Binder design against small ribosomal subunit protein bS20

A histidine, the only aromatic residue in a site crowded with arginines and lysines, sat in a short loop between helices of the target, small ribosomal subunit protein bS20 from Bacteria candidate phyla. All structures and outcomes here came from a structure prediction model rather than from measurement, and real binding may differ.

Target sequence: MPIIKSAIKRAKQNEVRRKQLLPYRTTMKTMIRRIVDLTKAGKQDEAAKHLAETFKAIDTAAKKNIIHPKNAARKKARVARLVANTQ

Starting minibinder, 64 residues: QEEAEEAYFRNFSIAELEQSIEDQELNIKEDAELGGLSPADREEDMRILRAYRRRLRELEREEQ

Folding the sequences together gives this model.
């Protein structure tokens, strides 16, 4: 097969993978935003209740190669820091 | 560690690198919308993006 057909096959495979992984990316994003919004509202105790599941969502995204492991580590440190700060 | 950053994706295919670049571009955009990144954190994100792009160019040259 010509190189062009191989590139078309790769593009289709990338789209399938993107759709398959989108729920994991969306879950991570939603969990992080919830922590950010709750801590902005001064509800650190409420945000703390969601910290464990937010960590799991971040780790799952890293495990599926949606984000680099260094990005995952920083995202976890940030949400932990937000929850630890009180107003 | 630049070495740890590069080891993570050393064996990625062209398709995986293309997806990683898209994902890192989105990550940078989304982090900017949330705010609170230090200059060092932003540089780390950009360094990772540049590393993905550099590796993709390497593989594309080898394919020729």
């Amino acid at each position: 097969m010509p190189i062009i057909k191989s590139a078309i096959k790769r593009a289709k495979q990338n789209e399938v993978r993107r759709k398959q992984l989108l729920p994991y990316r969306t879950t991570m994003k939603t969990m992080i935003r919830r922590i950010v919004d709750l801590t902005k509202a001064g509800k650190q105790d409420e945000a703390a209740k969601h910290l464990a599941e937010t960590f799991k969502a971040i780790d799952t995204a890293a495990k599926k190669n949606i984000i680099h492991p260094k990005n995952a580590a920083r995202k976890k440190a940030r949400v932990a820091r937000l929850v630890a700060n009180t107003q | 560690q630049e070495e740890a950053e590069e080891a993570y994706f050393r064996n990625f295919s062209i398709a995986e690198l293309e997806q990683s670049i898209e994902d890192q571009e989105l990550n940078i955009k989304e982090d900017a919308e949330l705010g609170g990144l230090s200059p060092a954190d932003r540089e780390e994100d950009m360094r990772i993006l540049r590393a993905y792009r550099r590796r993709l160019r390497e593989l594309e040259r080898e394919e020729q």

The binder's first helix met the target loop around that histidine, H68. Its second helix ran from target R10 past R25 and K29 to V36, and its third faced target K70, N71 and R74. Each round altered the parent sequence, meaning the best design up to that point.

Round 1 made the substitution E18K in the second helix, where the glutamate formed a salt bridge with target R10 and a hydrogen bond with N14. The variant ranked about level with the parent sequence, which was kept. The lysine found no steady partner, so those bonds appeared dispensable.

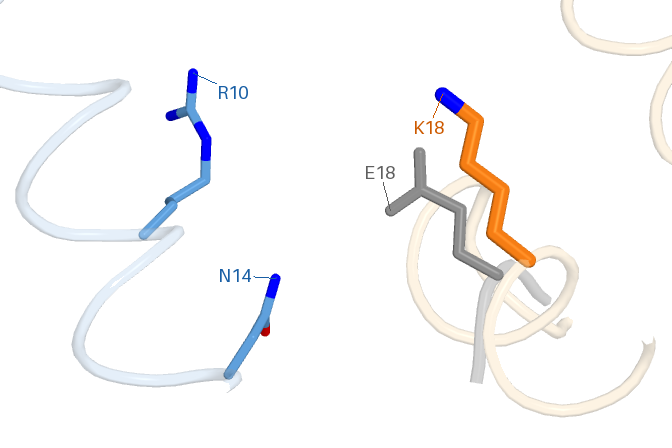
E18K beside target R10 and N14, with the old side chain gray, the new one orange and target residues blue. Only one of the repeated predictions is pictured each time, with dashes for its possible hydrogen bonds; the text counts only contacts that most of the models share.

Round 2 combined I14L, A15F and Q24I in the second helix. Binder I14 and A15 rested against target R10, while Q24 grazed target N71. This was a far poorer predicted binder. It could not be placed confidently on the target, and although a phenylalanine might have crowded R10, no single substitution could be blamed.

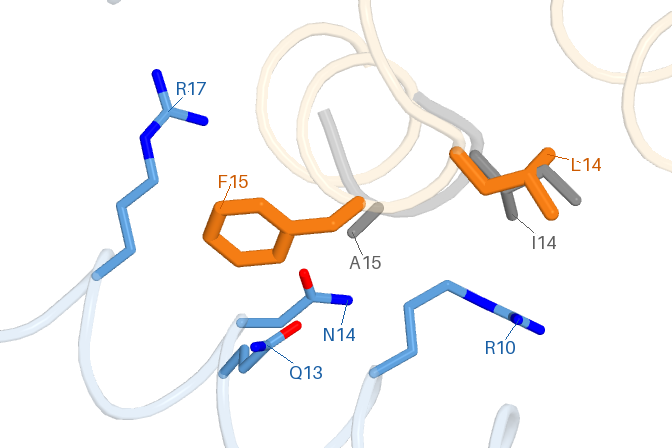
A15F and I14L near target R10, Q13, N14 and R17.

Round 3 tried E3S near the binder's amino terminus, at a position without steady target contact. The variant was superior by the score and became the parent sequence. The serine made no steady contact either. Elsewhere, binder E22 and Q24 gained bonds to target R18 and N71 respectively, while binder D31 and D45 lost salt bridges to target R74. These distant changes did not clearly explain the gain.

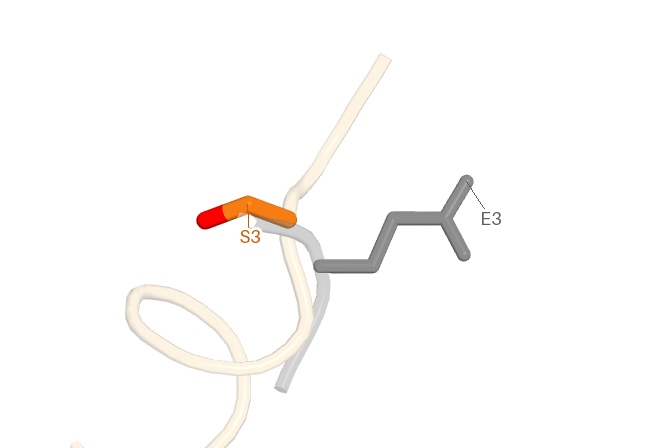
E3S, with no target residue close enough to draw.

Round 4 introduced E5W, E18Q and D41Q, one in each helix. Binder E5 lay against target H68 and K70, with a backbone hydrogen bond to the first and a salt bridge to the second. Binder E18 bonded to target R10 and N14, and D41 paired with target R74. The design ranked far lower, and no reliable pose emerged. Removing three acids opposite a basic surface was a plausible cause, as was the bulk of tryptophan.

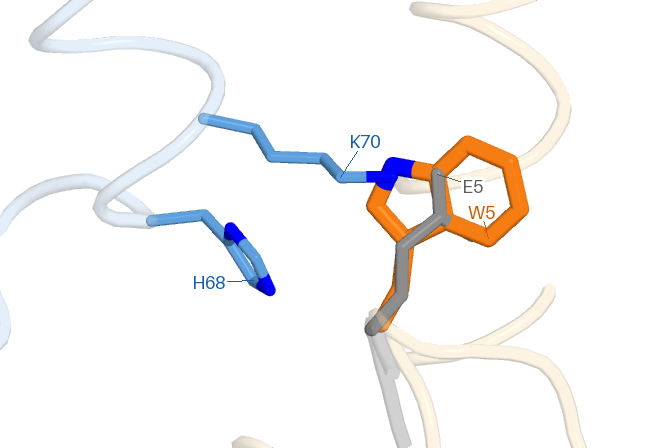
E5W beside target H68 and K70.

Round 5 brought together E5Q, Y8E and E33R. Alongside E5 and its contacts with target H68 and K70, binder Y8 covered target H68 and P69 and hydrogen-bonded to N65, while binder E33 only brushed target R33. The result was far inferior by the score. Binder Q5 still touched H68 but lacked the backbone bond and salt bridge, and E8 hydrogen-bonded to H68 and touched P69. Losing the aromatic cover of the loop may have mattered, though it was not tested alone.

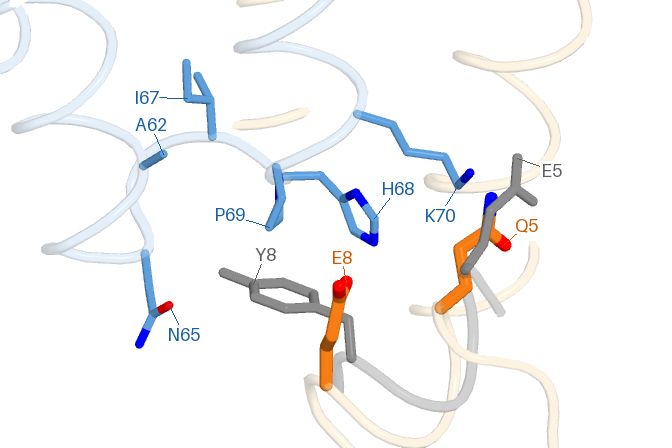
Y8E and E5Q with target N65, H68, P69 and K70.

In round 6, D45G removed a third-helix side chain that hydrogen-bonded to target N71. The variant ranked far below the parent sequence. Glycine held no steady contact, and the binder adopted a different pose. The lost contact or glycine's tendency to loosen a helix could have been responsible.

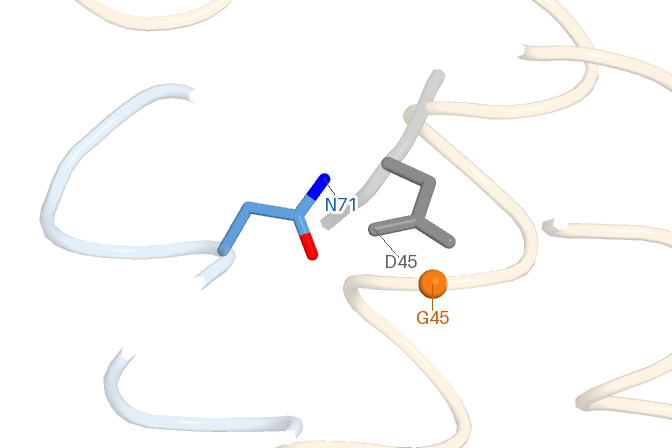
D45G beside target N71.

Round 7 tested Q19L in the second helix, where the glutamine lightly touched target N14, R17 and R18. Predicted binding was essentially unchanged, and the substitution was not kept. In a shifted pose, leucine lay against target R18, L21 and I66 and made a backbone hydrogen bond to R25, while binder E5 lost contacts with target H68 and K70. The gains and losses seemed to cancel.

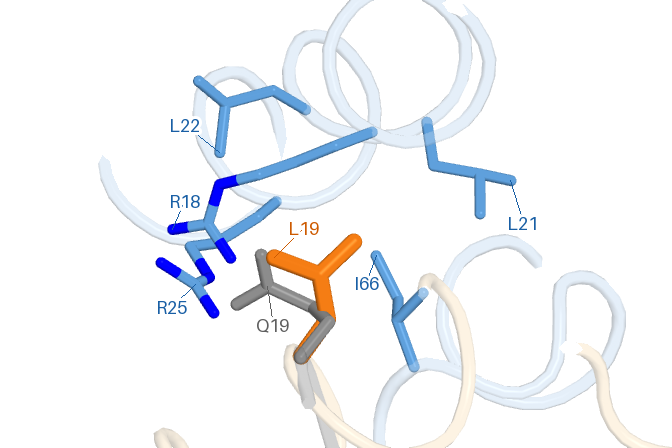
Q19L among target R18, L21, L22, R25 and I66, with the old binder laid onto the new pose.

Round 8 made D23I in the middle of the second helix. The aspartate held target R25 through a salt bridge and a backbone hydrogen bond, and also touched I66. A much poorer predicted binder resulted. Isoleucine kept only the I66 contact, and binder N27 lost its bond to target K75, suggesting that nonpolar packing could not replace the polar links here.

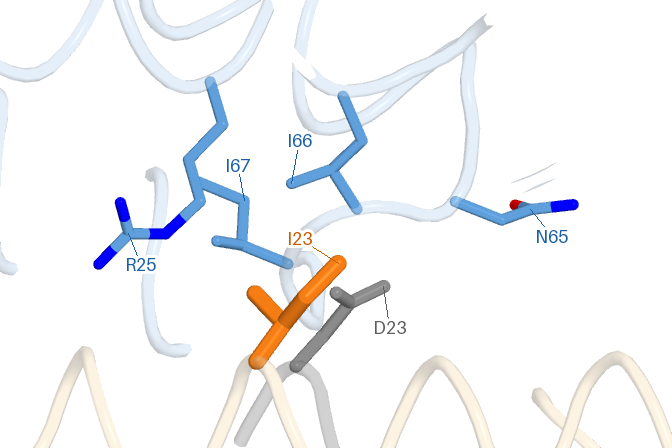
D23I with target R25, N65, I66 and I67.

Round 9 combined E5I, F9H and F12Y. Binder E5 engaged target H68 and K70, F9 skimmed H68, and F12, in the loop after the first helix, leaned on target N65. The design was inferior by the score. Binder I5 touched only K70, H9 had no steady contact, and Y12 scarcely reached N65. A looser hold on the target loop was the likely shared cost.

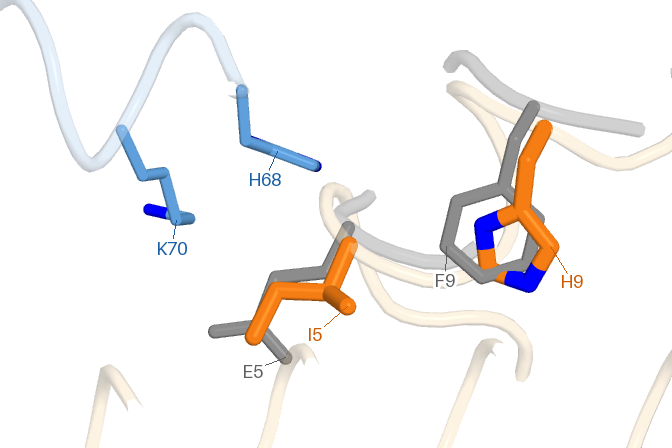
E5I and F9H near target H68 and K70.

Round 10 changed the residue against target N65 alone, with F12I. The variant ranked far lower. Isoleucine made no lasting contact, and binder E5 lost its packing against target H68 and K70 and traded its backbone bond to H68 for another hydrogen bond. The phenyl ring probably helped seat the first helix in a way that a shorter, branched side chain could not.

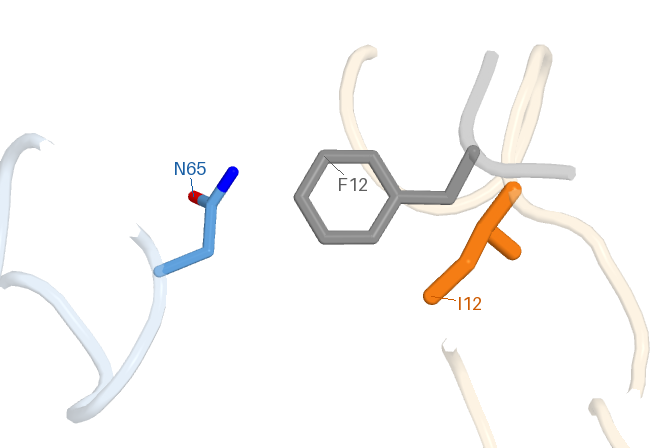
F12I beside target N65.

Round 11 tried D45N at the aspartate that hydrogen-bonded to target N71. This was a better predicted binder, and it became the parent sequence, with E3S retained. The asparagine touched N71 only lightly, and binder E44 gained contact with target K70. The contacts gave little explanation, but comparison with glycine suggested that a small polar side chain suited the position and needed no charge.

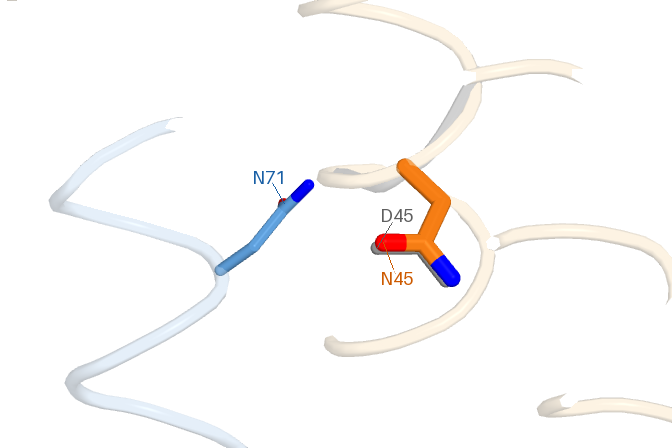
D45N beside target N71.

Round 12 placed A40W in the third helix, where alanine just reached target R74. By the score, it was far inferior. In a different pose, the tryptophan lay against target N14, R17, R18 and L21 and hydrogen-bonded to N14. The large ring apparently favored another patch at the expense of the existing interface.

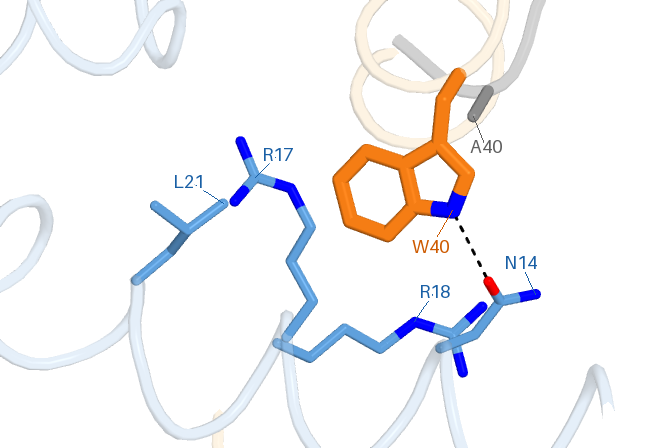
A40W with target N14, R17, R18 and L21, with the old binder laid onto the new pose.

In round 13, D41E lengthened a third-helix acid that lay against target R74 and formed a salt bridge with it. The ranking hardly moved, and the parent sequence stayed. Glutamate made only glancing contact with R74, which suggested that this bridge contributed little.

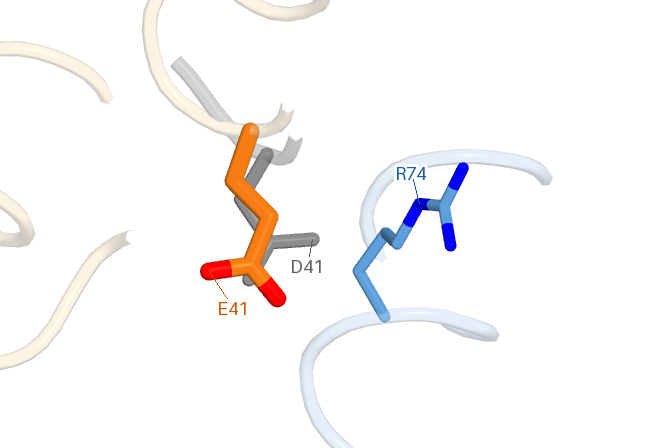
D41E beside target R74.

Round 14 reversed a second-helix charge with E30K, where the glutamate bridged target R25 and K29. The variant was a far poorer predicted binder and had no trustworthy pose. A lysine between two positive side chains probably turned attraction into repulsion.

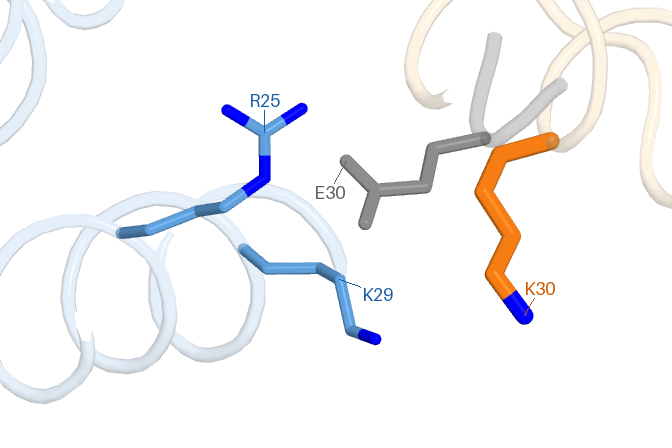
E30K with target R25 and K29, with the variant laid onto the earlier design's pose.

Round 15 joined Y8P, D23F and N27T. Binder Y8 contacted target N65, H68 and P69, D23 now bridged target R17 and R25, and N27 hydrogen-bonded to target K75. The design ranked far lower, and its placement was uncertain. Proline could have disrupted the first helix, and phenylalanine removed an acid between two arginines, but the effects were not separable.

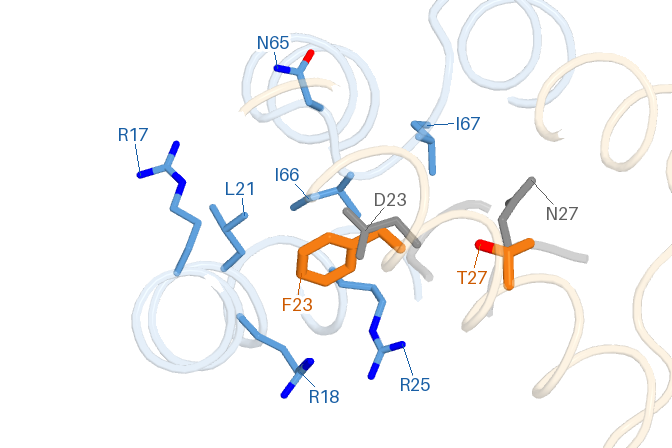
D23F and N27T near target R17, R25, N65 and I66.

Round 16 combined E5M, N27T and L37Q. Binder E5 touched target H68 and made a backbone bond to it, N27 bonded to target K75, and loop residue L37 rested on target R78. The variant ranked higher and became the parent sequence. Methionine kept the H68 contacts and also lay along target K70, threonine hydrogen-bonded to target R25, and glutamine only grazed R78. Binder Y8 and L34 gained packing against target N65 and R78 respectively, while binder D23 and E44 lost salt bridges to target R25 and R74. Methionine's flexible chain may have suited the histidine ring and the lysine's hydrocarbon stem, but the credit belonged to the three substitutions together.

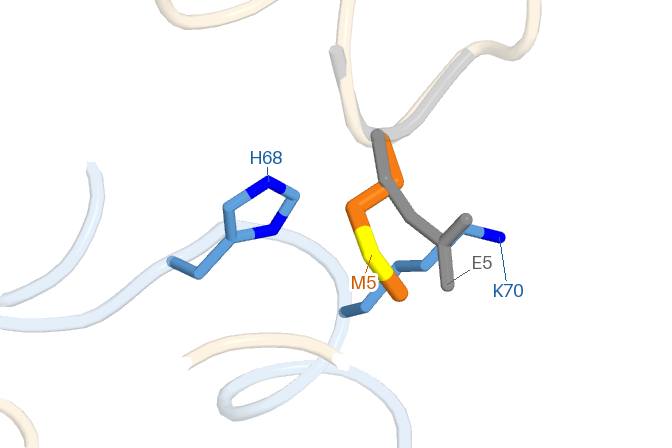
E5M beside target H68 and K70.

Round 17 made E60L, far along the third helix and without steady target contact. The variant was about equal by the score and was not adopted. Leucine likewise had no target partner, which probably explained the indifference.

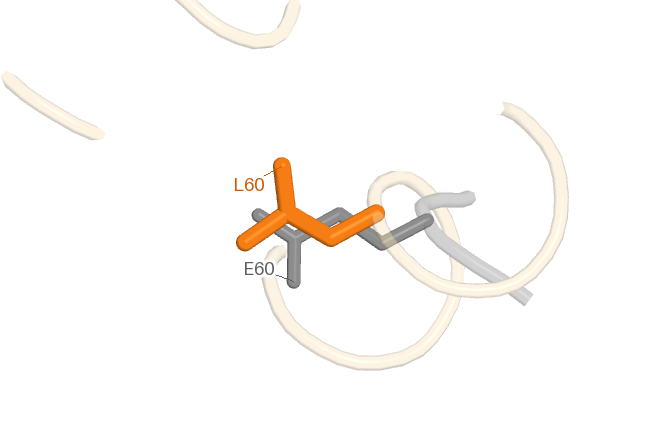
E60L, with no target residue close enough to draw.

The best design came from round 16 and carried E3S, E5M, N27T, L37Q and D45N. It was a far better predicted binder than the start, with a confidently modelled interface in which binder N45 hydrogen-bonded to target N71.

Final sequence: QESAMEAYFRNFSIAELEQSIEDQELTIKEDAELGGQSPADREENMRILRAYRRRLRELEREEQ

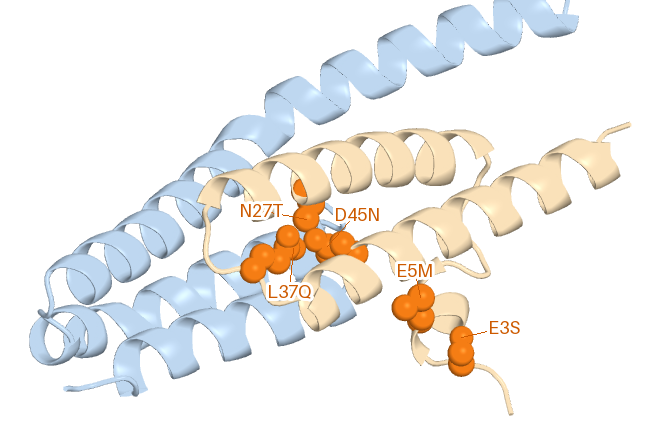
The final complex, with the target pale blue, the binder pale orange and side chains that differ from the start as orange spheres.

The predictions favored a binder that held two regions of this target. Opposite target R17, R25 and K29, they favored acids at binder positions 23 and 30, each supported by a single substitution. Along the target loop from N65 to H68, they favored phenylalanine at binder position 12 and, on the weaker evidence of combined substitutions, tyrosine at 8 and methionine at 5. Facing target N71, asparagine at binder position 45 ranked above aspartate.

Not every salt bridge counted, since binder position 18 tolerated a charge reversal and position 41 a longer acid. The changes to avoid, by these predictions, were a positive charge at 30, a nonpolar residue at 23, isoleucine at 12, glycine at 45 and a bulky ring at 40. New hydrophobic contacts that came with a displaced pose brought no predicted gain.